User: I have two sequences to work from.
Target, a YdhG-like domain-containing protein from Actinomycetota: MPRTVIDDYLDTVAPVPRATLEKLRQDLHSLLPGVEECISYGLPAFRHDGVVLAAFAAGKQFCSYYPMSGSVLSRIPEAERFEQTKGSLHFDHDRPLPKALVKKMVNERRRIELEKRAKRVKK
Starting binder, a nanobody: EVQLVESGGGLVQPGGSLRLSCAASGRLAEDLALGWFRQAPGQEREFVALIFFLTDYTDYSDSAKGRFTISRDNAKNTVYLQMNSLKPEDTGVYFCAAGPPGADDVEYWGQGTQVTVSS

Backbone model:
């Protein structure tokens, strides 16, 4: 796979969180065949069908997953055990997110986008 | 609990400048964006500018590009909006806002500061 802007980002991240985010990156590619890697808000991000569906970051204290909508996390009971804001989910530098949770977050974000598209077409 | 307090609004003539400030009264998570929305009478709030603290990424609405500059003060928990070449259509209440990356939600709103651009 050719080098991308996400490789550039991960080169700046310490080894432990780098490995954790690399696993998340691989899970997102598995869940979203044909997903494009990009930068959104200055963060490594994942665009599918023209929509940014996910982003992540390594902070000093924890890693963050960004579902790119403030409506996602409240709809996922499995997210409740993680520290979070309305639109960011925090996880330890050495504890990758379960792929099943990532799948739920991605699918919920896609559902929101499909609903928005359906409303625009009927209008 | 975080409170956002705006200041710097006022009356200015067309072509003039104002600098708005937004101070957070608590600690914000490093992974939040802060920014500005504005609202003219009878209109919905519209996005003006943001800065994402974790990366210092900035973004602007089409109407703000080239005239407005968002910045932050690392020594203070404060964000600024420098507004130049002001036009009557820039008139409105300017709200500081904070929230996660993504277009559809704001987690914290300030109370707003009035900007009036008039002769």
């Amino acid at each position: 796979m050719p080098r991308t802007v996400i490789d550039d980002y991960l080169d700046t991240v310490a080894p432990v969180p780098r490995a954790t985010l690399e696993k998340l990156r691989q899970d997102l590619h598995s869940l979203l065949p044909g997903v494009e890697e990009c930068i959104s808000y200055g963060l490594p991000a994942f665009r599918h069908d023209g929509v940014v569906l996910a982003a992540f970051a390594a902070g000093k204290q924890f890693c963050s997953y960004y579902p790119m909508s403030g409506s996602v996390l409240s709809r996922i009971p499995e997210a409740e055990r993680f520290e979070q804001t309305k639109g960011s989910l925090h996880f330890d530098h050495d504890r990758p997110l379960p792929k099943a949770l990532v799948k739920k977050m991605v699918n919920e974000r896609r559902r929101i986008e499909l609903e928005k598209r359906a409303k625009r077409v009927k209008k | 609990e975080v409170q956002l307090v705006e200041s710097g609004g006022g009356l200015v003539q067309p072509g003039g400048s104002l600098r708005l400030s937004c101070a957070a009264s608590g600690r914000l998570a490093e992974d939040l964006a802060l920014g500005w929305f504005r609202q003219a009478p009878g209109q919905e709030r519209e996005f003006v500018a943001l800065i994402f603290f974790l990366t210092d990424y900035t973004d602007y609405s089409d109407s703000a590009k080239g005239r407005f500059t968002i910045s932050r003060d690392n020594a203070k928990n404060t964000v600024y909006l420098q507004m130049n070449s002001l036009k009557p259509e820039d008139t409105g209440v300017y709200f500081c806002a904070a929230g996660p990356p993504g277009a559809d939600d704001v987690e914290y709103w300030g109370q707003g500061t009035q900007v009036t651009v008039s002769s």
Where do they meet?

Reply: Everything here is computed, not measured: a model generates each interface, and its effect on binding is predicted from that. Numbering runs sequentially along each chain.

The modelled site centres on the target's Tyr41, in a loop, with Gly42, Leu43 and Tyr66 beside it. Around them lie Met68, Ser69 and Gly70 on one loop, Lys86 and Gly87 on another, and Ser88 on a strand. The binder's CDR2 residues Leu50, Phe52, Thr55 and Tyr57 all touch Tyr41. In CDR3, Pro101 packs against Tyr41, Tyr66 and Met68, while Asp104 bonds to Ser69 and forms a salt bridge with Lys116. In CDR1, Asp31 hydrogen-bonds to Ser88.

User: Step 1 is a single substitution in CDR2, Y57M. What does it do?

Reply: It is expected to reduce affinity by a large margin, so the starting design remains the parent. Tyr57 packs on the target's Tyr41; Met57 rests on Gly42 instead. Nearby, Phe52 loses its packing on Tyr41, and Thr55 loses its hydrogen bond to that residue's backbone. New contacts from Glu30 to Gln61 and Phe62 don't make up for this. Probably the lost aromatic ring matters, since methionine can't stack as tyrosine can.

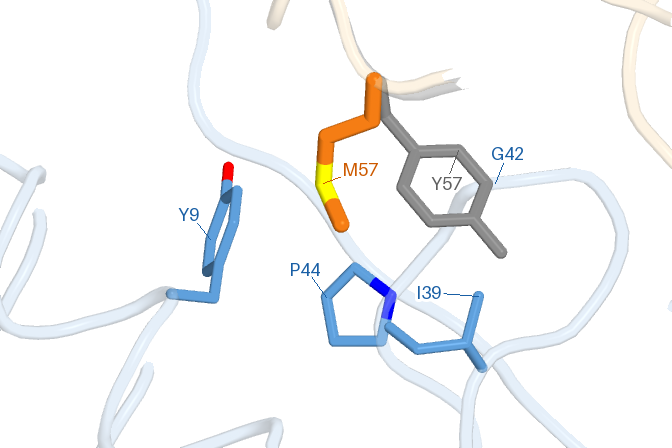
Close-up of Y57M, with the old side chain gray, the new one orange and the target's Tyr9, Ile39, Gly42 and Pro44 blue; the old binder is laid onto the new pose. Dashes in these pictures mark polar contacts in a single prediction; only those that persist from model to model count as bonds in the text.

User: Step 2 moves to the start of CDR3 with G99R. How does that score?

Reply: It scores above the parent, and Arg99 is carried forward. The contacts don't explain why: neither Gly99 nor Arg99 holds a steady contact with the target. The differences lie elsewhere. Binder Glu30 now packs on Gly59 and hydrogen-bonds to the backbone of Lys60 and Gln61, while Pro101 lets go of Met68.

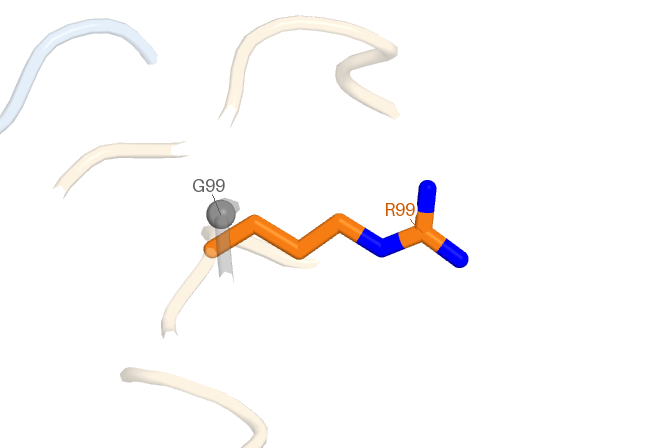
Close-up of G99R, old side chain gray and new one orange, with no target residue close enough to be drawn.

User: Step 3 combines L50V/P100V/G102F/D105T, one substitution in CDR2 and three in CDR3. What is the prediction?

Reply: Predicted binding is weaker, and the parent stays as it was. Phe102 gains broad packing, on the target's Ser40, Tyr41, Leu43, Ala55, Tyr66 and Met68, where Gly102 made only light contact. Val100 keeps Gly87. Against that, Val50 no longer reaches Tyr41, perhaps because it is shorter than leucine, and Asp31 loses its packing on Tyr66. Thr105, like Asp105, makes only faint contact. With four changes together, none can be singled out.

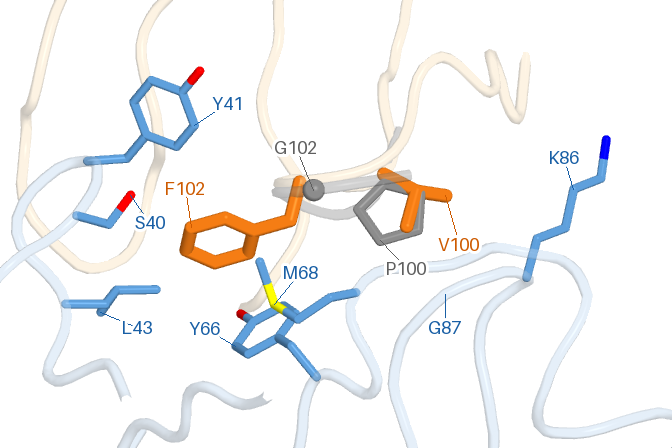
Close-up of G102F and P100V, with the target's Ser40, Tyr41, Leu43, Tyr66, Met68, Lys86 and Gly87.

User: Step 4 is V106Q, late in CDR3. Does it help or hurt?

Reply: The modelled interface deteriorates, so Val106 is kept. Val106 only grazes the target's Lys86, and Gln106 has no steady contact at all. Elsewhere, Glu30 gives up Gly59, Lys60 and Gln61, while Arg27 forms a salt bridge with Glu83 and Leu28 packs on Thr85. With contacts both gained and lost, the cause remains unclear.

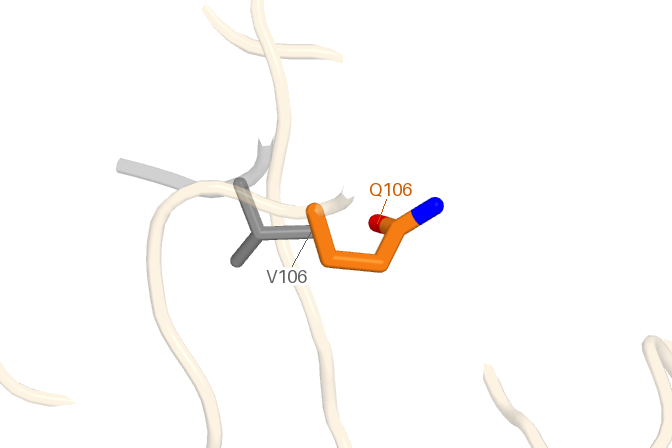
Close-up of V106Q, where no target residue is close enough to be drawn.

User: Step 5 pairs CDR1 with CDR3: E30M/G102F. What happens?

Reply: This pair is predicted to be strongly damaging, and neither change is kept. Met30 barely meets Phe62, whereas Glu30 packs along Gly59 to Phe62 and hydrogen-bonds to the backbone of Lys60 and Gln61. Methionine's side chain is a poor substitute for those polar bonds, which may be part of the cost. Phe102 does pack on Tyr41, Leu43, Tyr66 and Met68, but Asp31 loses its contacts with Ser64 and its backbone bond to Tyr66. The pair doesn't show which change weighs more.

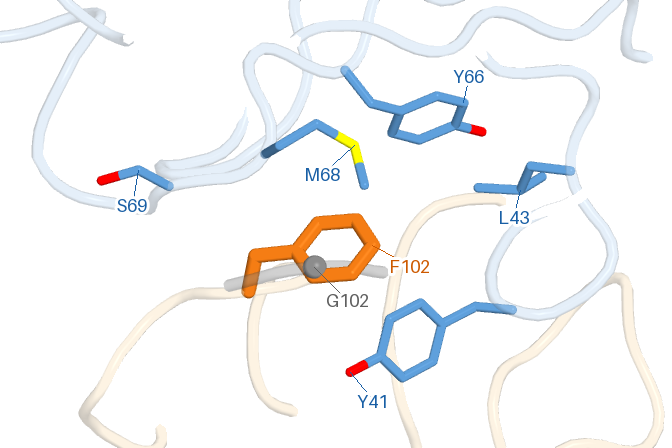
Close-up of G102F, with the target's Tyr41, Leu43, Tyr66, Met68 and Ser69.

User: Step 6 changes four positions, F52V/T55Y in CDR2 and P101Y/E107W in CDR3. Where does it land?

Reply: Far below the parent, which is unchanged. The binder shifts on the target. Val52 packs on Gly42 rather than on Tyr41 and Leu43. Tyr55 reaches Tyr9, Gly42 and Ala57 but no longer bonds to the backbone of Tyr41. Tyr101 swaps Tyr41 for Leu43, and Trp107 leaves Thr85 and Lys86 for Tyr41. Three of the four new side chains are large aromatics, and their bulk may be what forces the shift.

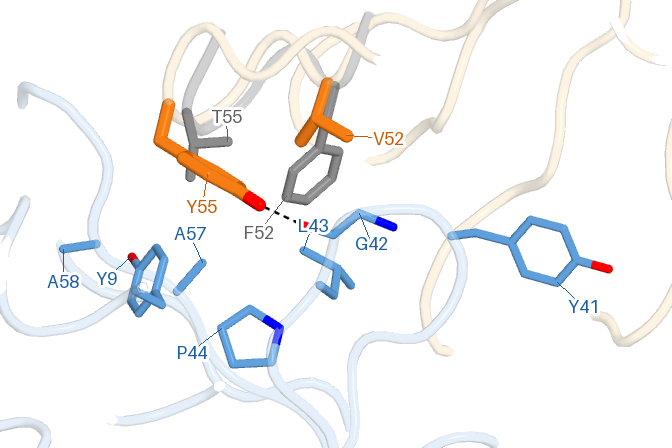
Close-up of T55Y and F52V, with the target's Tyr9, Tyr41, Gly42, Leu43, Pro44, Ala57 and Ala58; the old binder is laid onto the new pose.

User: Step 7 touches all three loops with D31Y/Y57L/P101M/A103I. What is predicted?

Reply: A large loss of affinity, so the parent carries on. The model finds no arrangement it can trust, which leaves no new contacts to read. What is at stake is clearer: in the parent, Asp31 hydrogen-bonds to the target's Ser64, Ser88 and His90, while Tyr57 and Pro101 pack on Tyr41. Tyrosine lacks aspartate's negative charge, a plausible part of the problem, but the four changes can't be separated.

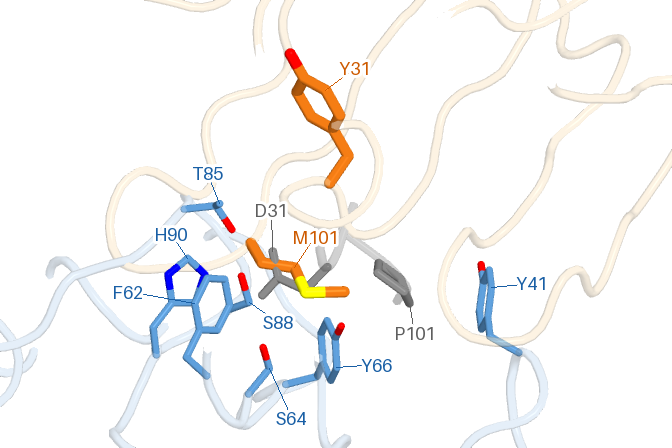
Close-up of D31Y and P101M, with the target's Tyr41, Phe62, Ser64, Tyr66, Thr85, Ser88 and His90; the variant is laid onto the earlier design's pose.

User: Step 8 is E30Y/D31W in CDR1 with P101I/V106W in CDR3. And this one?

Reply: Predicted binding is much weaker, and nothing is adopted. Again no reliable pose emerges. Two acidic residues become aromatic at once, so the polar bonds that Glu30 makes to Lys60 and Gln61, and Asp31 to Ser64, Ser88 and His90, are probably hard to replace. The part played by Ile101 and Trp106 is unknown.

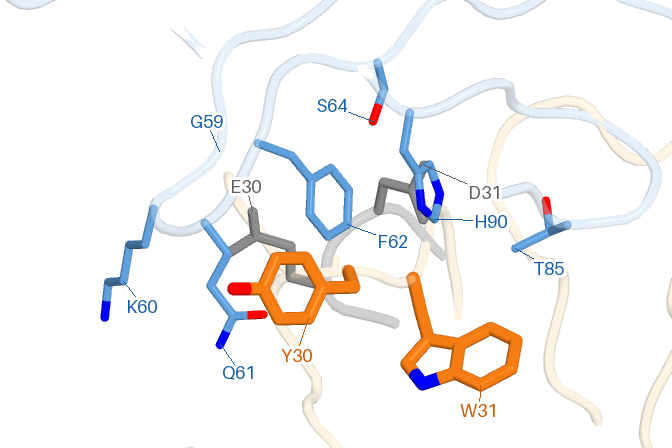
Close-up of D31W and E30Y, with the target's Gly59, Lys60, Gln61, Phe62, Ser64, Thr85 and His90; the variant is laid onto the earlier design's pose.

User: Step 9 is D31F/Y57W/P100A/D105I, again across the three loops. How does it compare?

Reply: It scores far below the parent, which stands. The placement is too uncertain to interpret. Phe31 can't make the side-chain hydrogen bonds of Asp31, which may contribute. Trp57 keeps an aromatic ring, so aromaticity there isn't enough to rescue this set. Pro100 packs on Gly87 in the parent and Asp105 makes only weak contact; the effect of changing either is hidden.

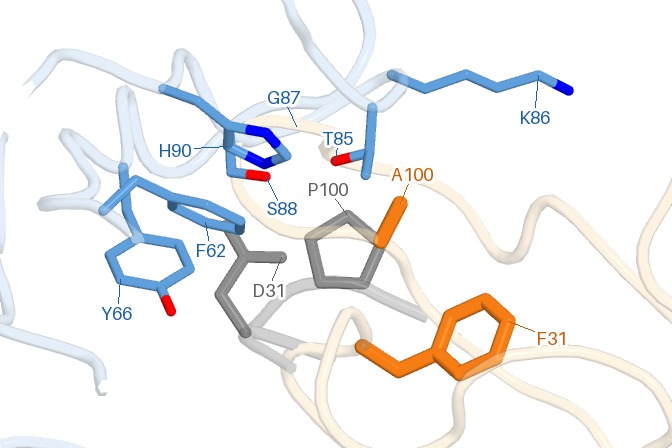
Close-up of D31F and P100A, with the target's Phe62, Tyr66, Thr85, Lys86, Gly87, Ser88 and His90; the variant is laid onto the earlier design's pose.

User: Step 10 is one substitution, P101K, in the middle of CDR3. What is its effect?

Reply: A severe drop in predicted affinity, and Pro101 stays. Because the change stands alone, the loss belongs to it. Pro101 packs on the target's Tyr41 and Tyr66; with lysine, no dependable pose is found. A long, charged side chain is likely a poor match for a spot where a compact, apolar one sits against two aromatic rings.

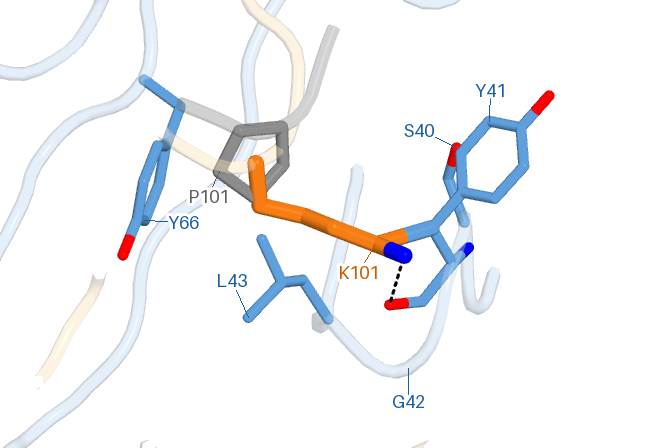
Close-up of P101K, with the target's Ser40, Tyr41, Gly42, Leu43 and Tyr66.

User: Step 11 joins F52M in CDR2 to E107Q in CDR3. What does the model say?

Reply: The pair is predicted to be advantageous, and both substitutions enter the parent. Met52 still packs on the target's Leu43, though it gives up Tyr41. Gln107 keeps all that Glu107 has: packing on Thr85 and Lys86, and a hydrogen bond to the backbone of Lys86. Glutamine is close in size to glutamate and still polar, which would explain why the contacts survive. Why the pair scores higher, the contacts don't show.

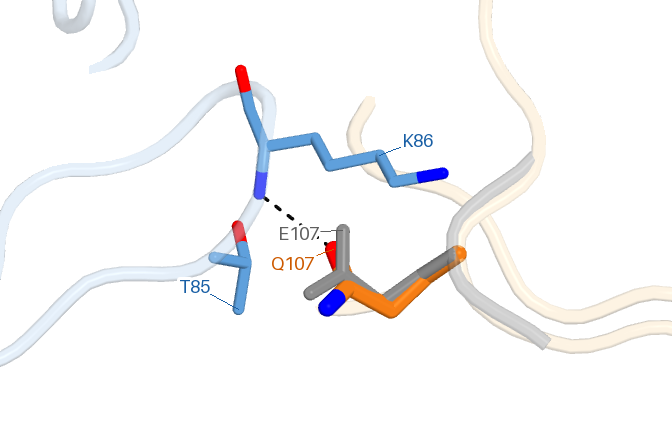
Close-up of E107Q, with the target's Thr85 and Lys86.

User: Step 12 is A29F/A33L in CDR1 plus P100A/V106P in CDR3. Up or down?

Reply: Up: the modelled interface improves, and all four join the parent. Leu33 packs on the target's Tyr41, which Ala33 doesn't reach, presumably thanks to its larger apolar side chain. Arg27 now packs on Phe62 and forms a salt bridge with Glu83. Ala100 keeps Gly87 but drops Lys86. Phe29 has no steady contact, and Pro106 lacks the backbone bond that Val106 makes to Lys86. Leu50 also releases Tyr41. The credit belongs to the set.

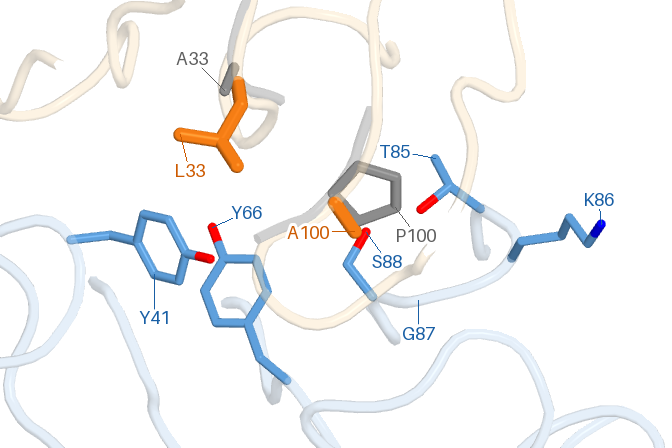
Close-up of P100A and A33L, with the target's Tyr41, Tyr66, Thr85, Lys86, Gly87 and Ser88.

User: Step 13 returns to position 100 with A100R. What changes?

Reply: Affinity is expected to fall steeply, so Ala100 remains. Arg100 makes no steady contact, whereas Ala100 packs on the target's Gly87. The binder shifts: Arg99 bonds to Tyr41, but Arg27 loses Gln61, Phe62 and its packing on Glu83. Arginine is probably too large for this spot.

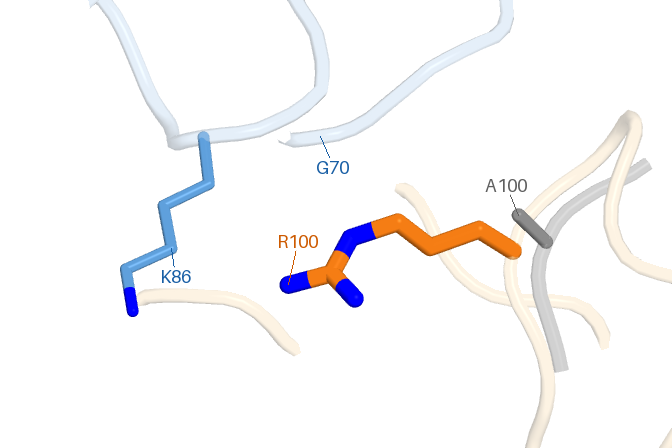
Close-up of A100R, with the target's Gly70 and Lys86; the old binder is laid onto the new pose.

User: Step 14 spreads R27K/L33E/M52Y/A103T over the three loops. What is the outcome?

Reply: The combination is predicted to be highly damaging, and the parent is retained. No trustworthy pose results. In the parent, Arg27 engages Gln61, Phe62 and Glu83, Leu33 packs on Tyr41, and Met52 packs on Leu43. Glu33 places a charge where an apolar side chain meets an aromatic ring, a likely liability, though the set doesn't isolate it.

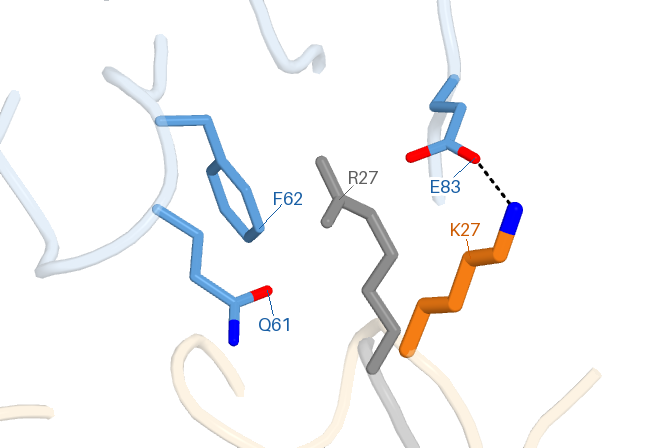
Close-up of R27K, with the target's Gln61, Phe62 and Glu83.

User: Step 15 is G102E alone, in CDR3. How does it fare?

Reply: Much worse than the parent, by prediction, so Gly102 stays. Glycine lightly touches the target's Tyr41, Met68, Ser69 and Gly70; Glu102 only brushes Tyr41 and Gly50. A bulky, charged side chain probably doesn't fit where there was none.

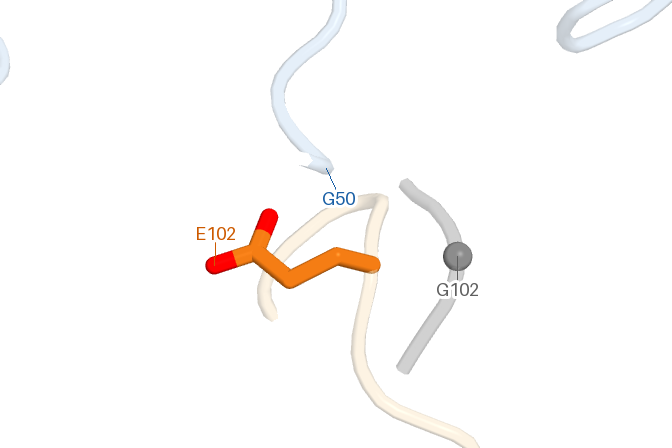
Close-up of G102E, with the target's Gly50; the old binder is laid onto the new pose.

User: Step 16 is L32I/L54I/T55K/Q107M, in all three loops. What is predicted?

Reply: Far weaker binding, and none of the four is adopted. Ile32 loses the target's Thr85. Lys55 keeps Gly42 but loses Leu43 and the bond to the backbone of Tyr41. Met107 still packs on Lys86 but not through a hydrogen bond, as expected of an apolar side chain. Arg27 also lets go of Gln61 and Phe62. Ile54's new packing on Gly59 doesn't offset this, and the blame can't be divided.

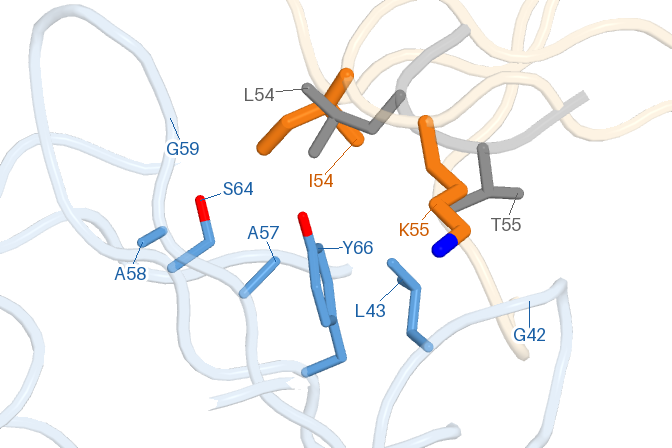
Close-up of T55K and L54I, with the target's Gly42, Leu43, Ala57, Ala58, Gly59, Ser64 and Tyr66.

User: So which design comes out best overall?

Reply: The parent from step 12, predicted to bind far better than the start. It carries A29F/A33L/F52M/G99R/P100A/V106P/E107Q.
Best design: EVQLVESGGGLVQPGGSLRLSCAASGRLFEDLLLGWFRQAPGQEREFVALIMFLTDYTDYSDSAKGRFTISRDNAKNTVYLQMNSLKPEDTGVYFCAARAPGADDPQYWGQGTQVTVSS

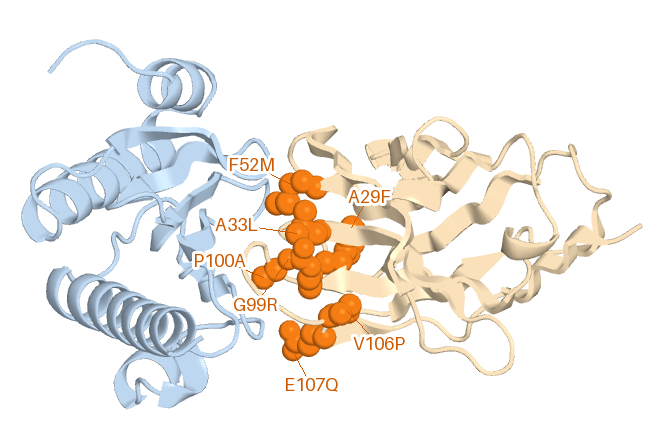
The whole complex, target pale blue and binder pale orange, with the side chains that differ from the start as orange spheres.

User: What does this target want from a binder?

Reply: The predictions favor a compact, mostly apolar centre around the target's Tyr41, with polar contacts at the edges.

At the centre, keep Tyr57 and Pro101. Methionine at 57 and lysine at 101 each fail alone, and other replacements fail in combinations. Leave Gly102 without a side chain: glutamate fails alone, and phenylalanine sits in two losing sets despite its added packing. Keep position 100 small, since arginine fails alone while alanine belongs to a winning set. Leucine at 33 and methionine at 52 also come from winning sets, so their own shares are unproven.

At the edges, Asp31 serves Ser64, Ser88 and His90, and every set that replaces it with an aromatic residue fails. Thr55, bonding to the backbone of Tyr41, and Gln107, bonding to that of Lys86, look worth keeping, as does Arg27 facing Glu83; the evidence for these three comes only from combinations.

Two positions resist a contact-based rule. Arg99 helps without touching the target, and at 106 glutamine hurts alone while proline is accepted in company. Above all, avoid bulk or charge in the middle of CDR3, and don't take added contacts as proof of a better interface.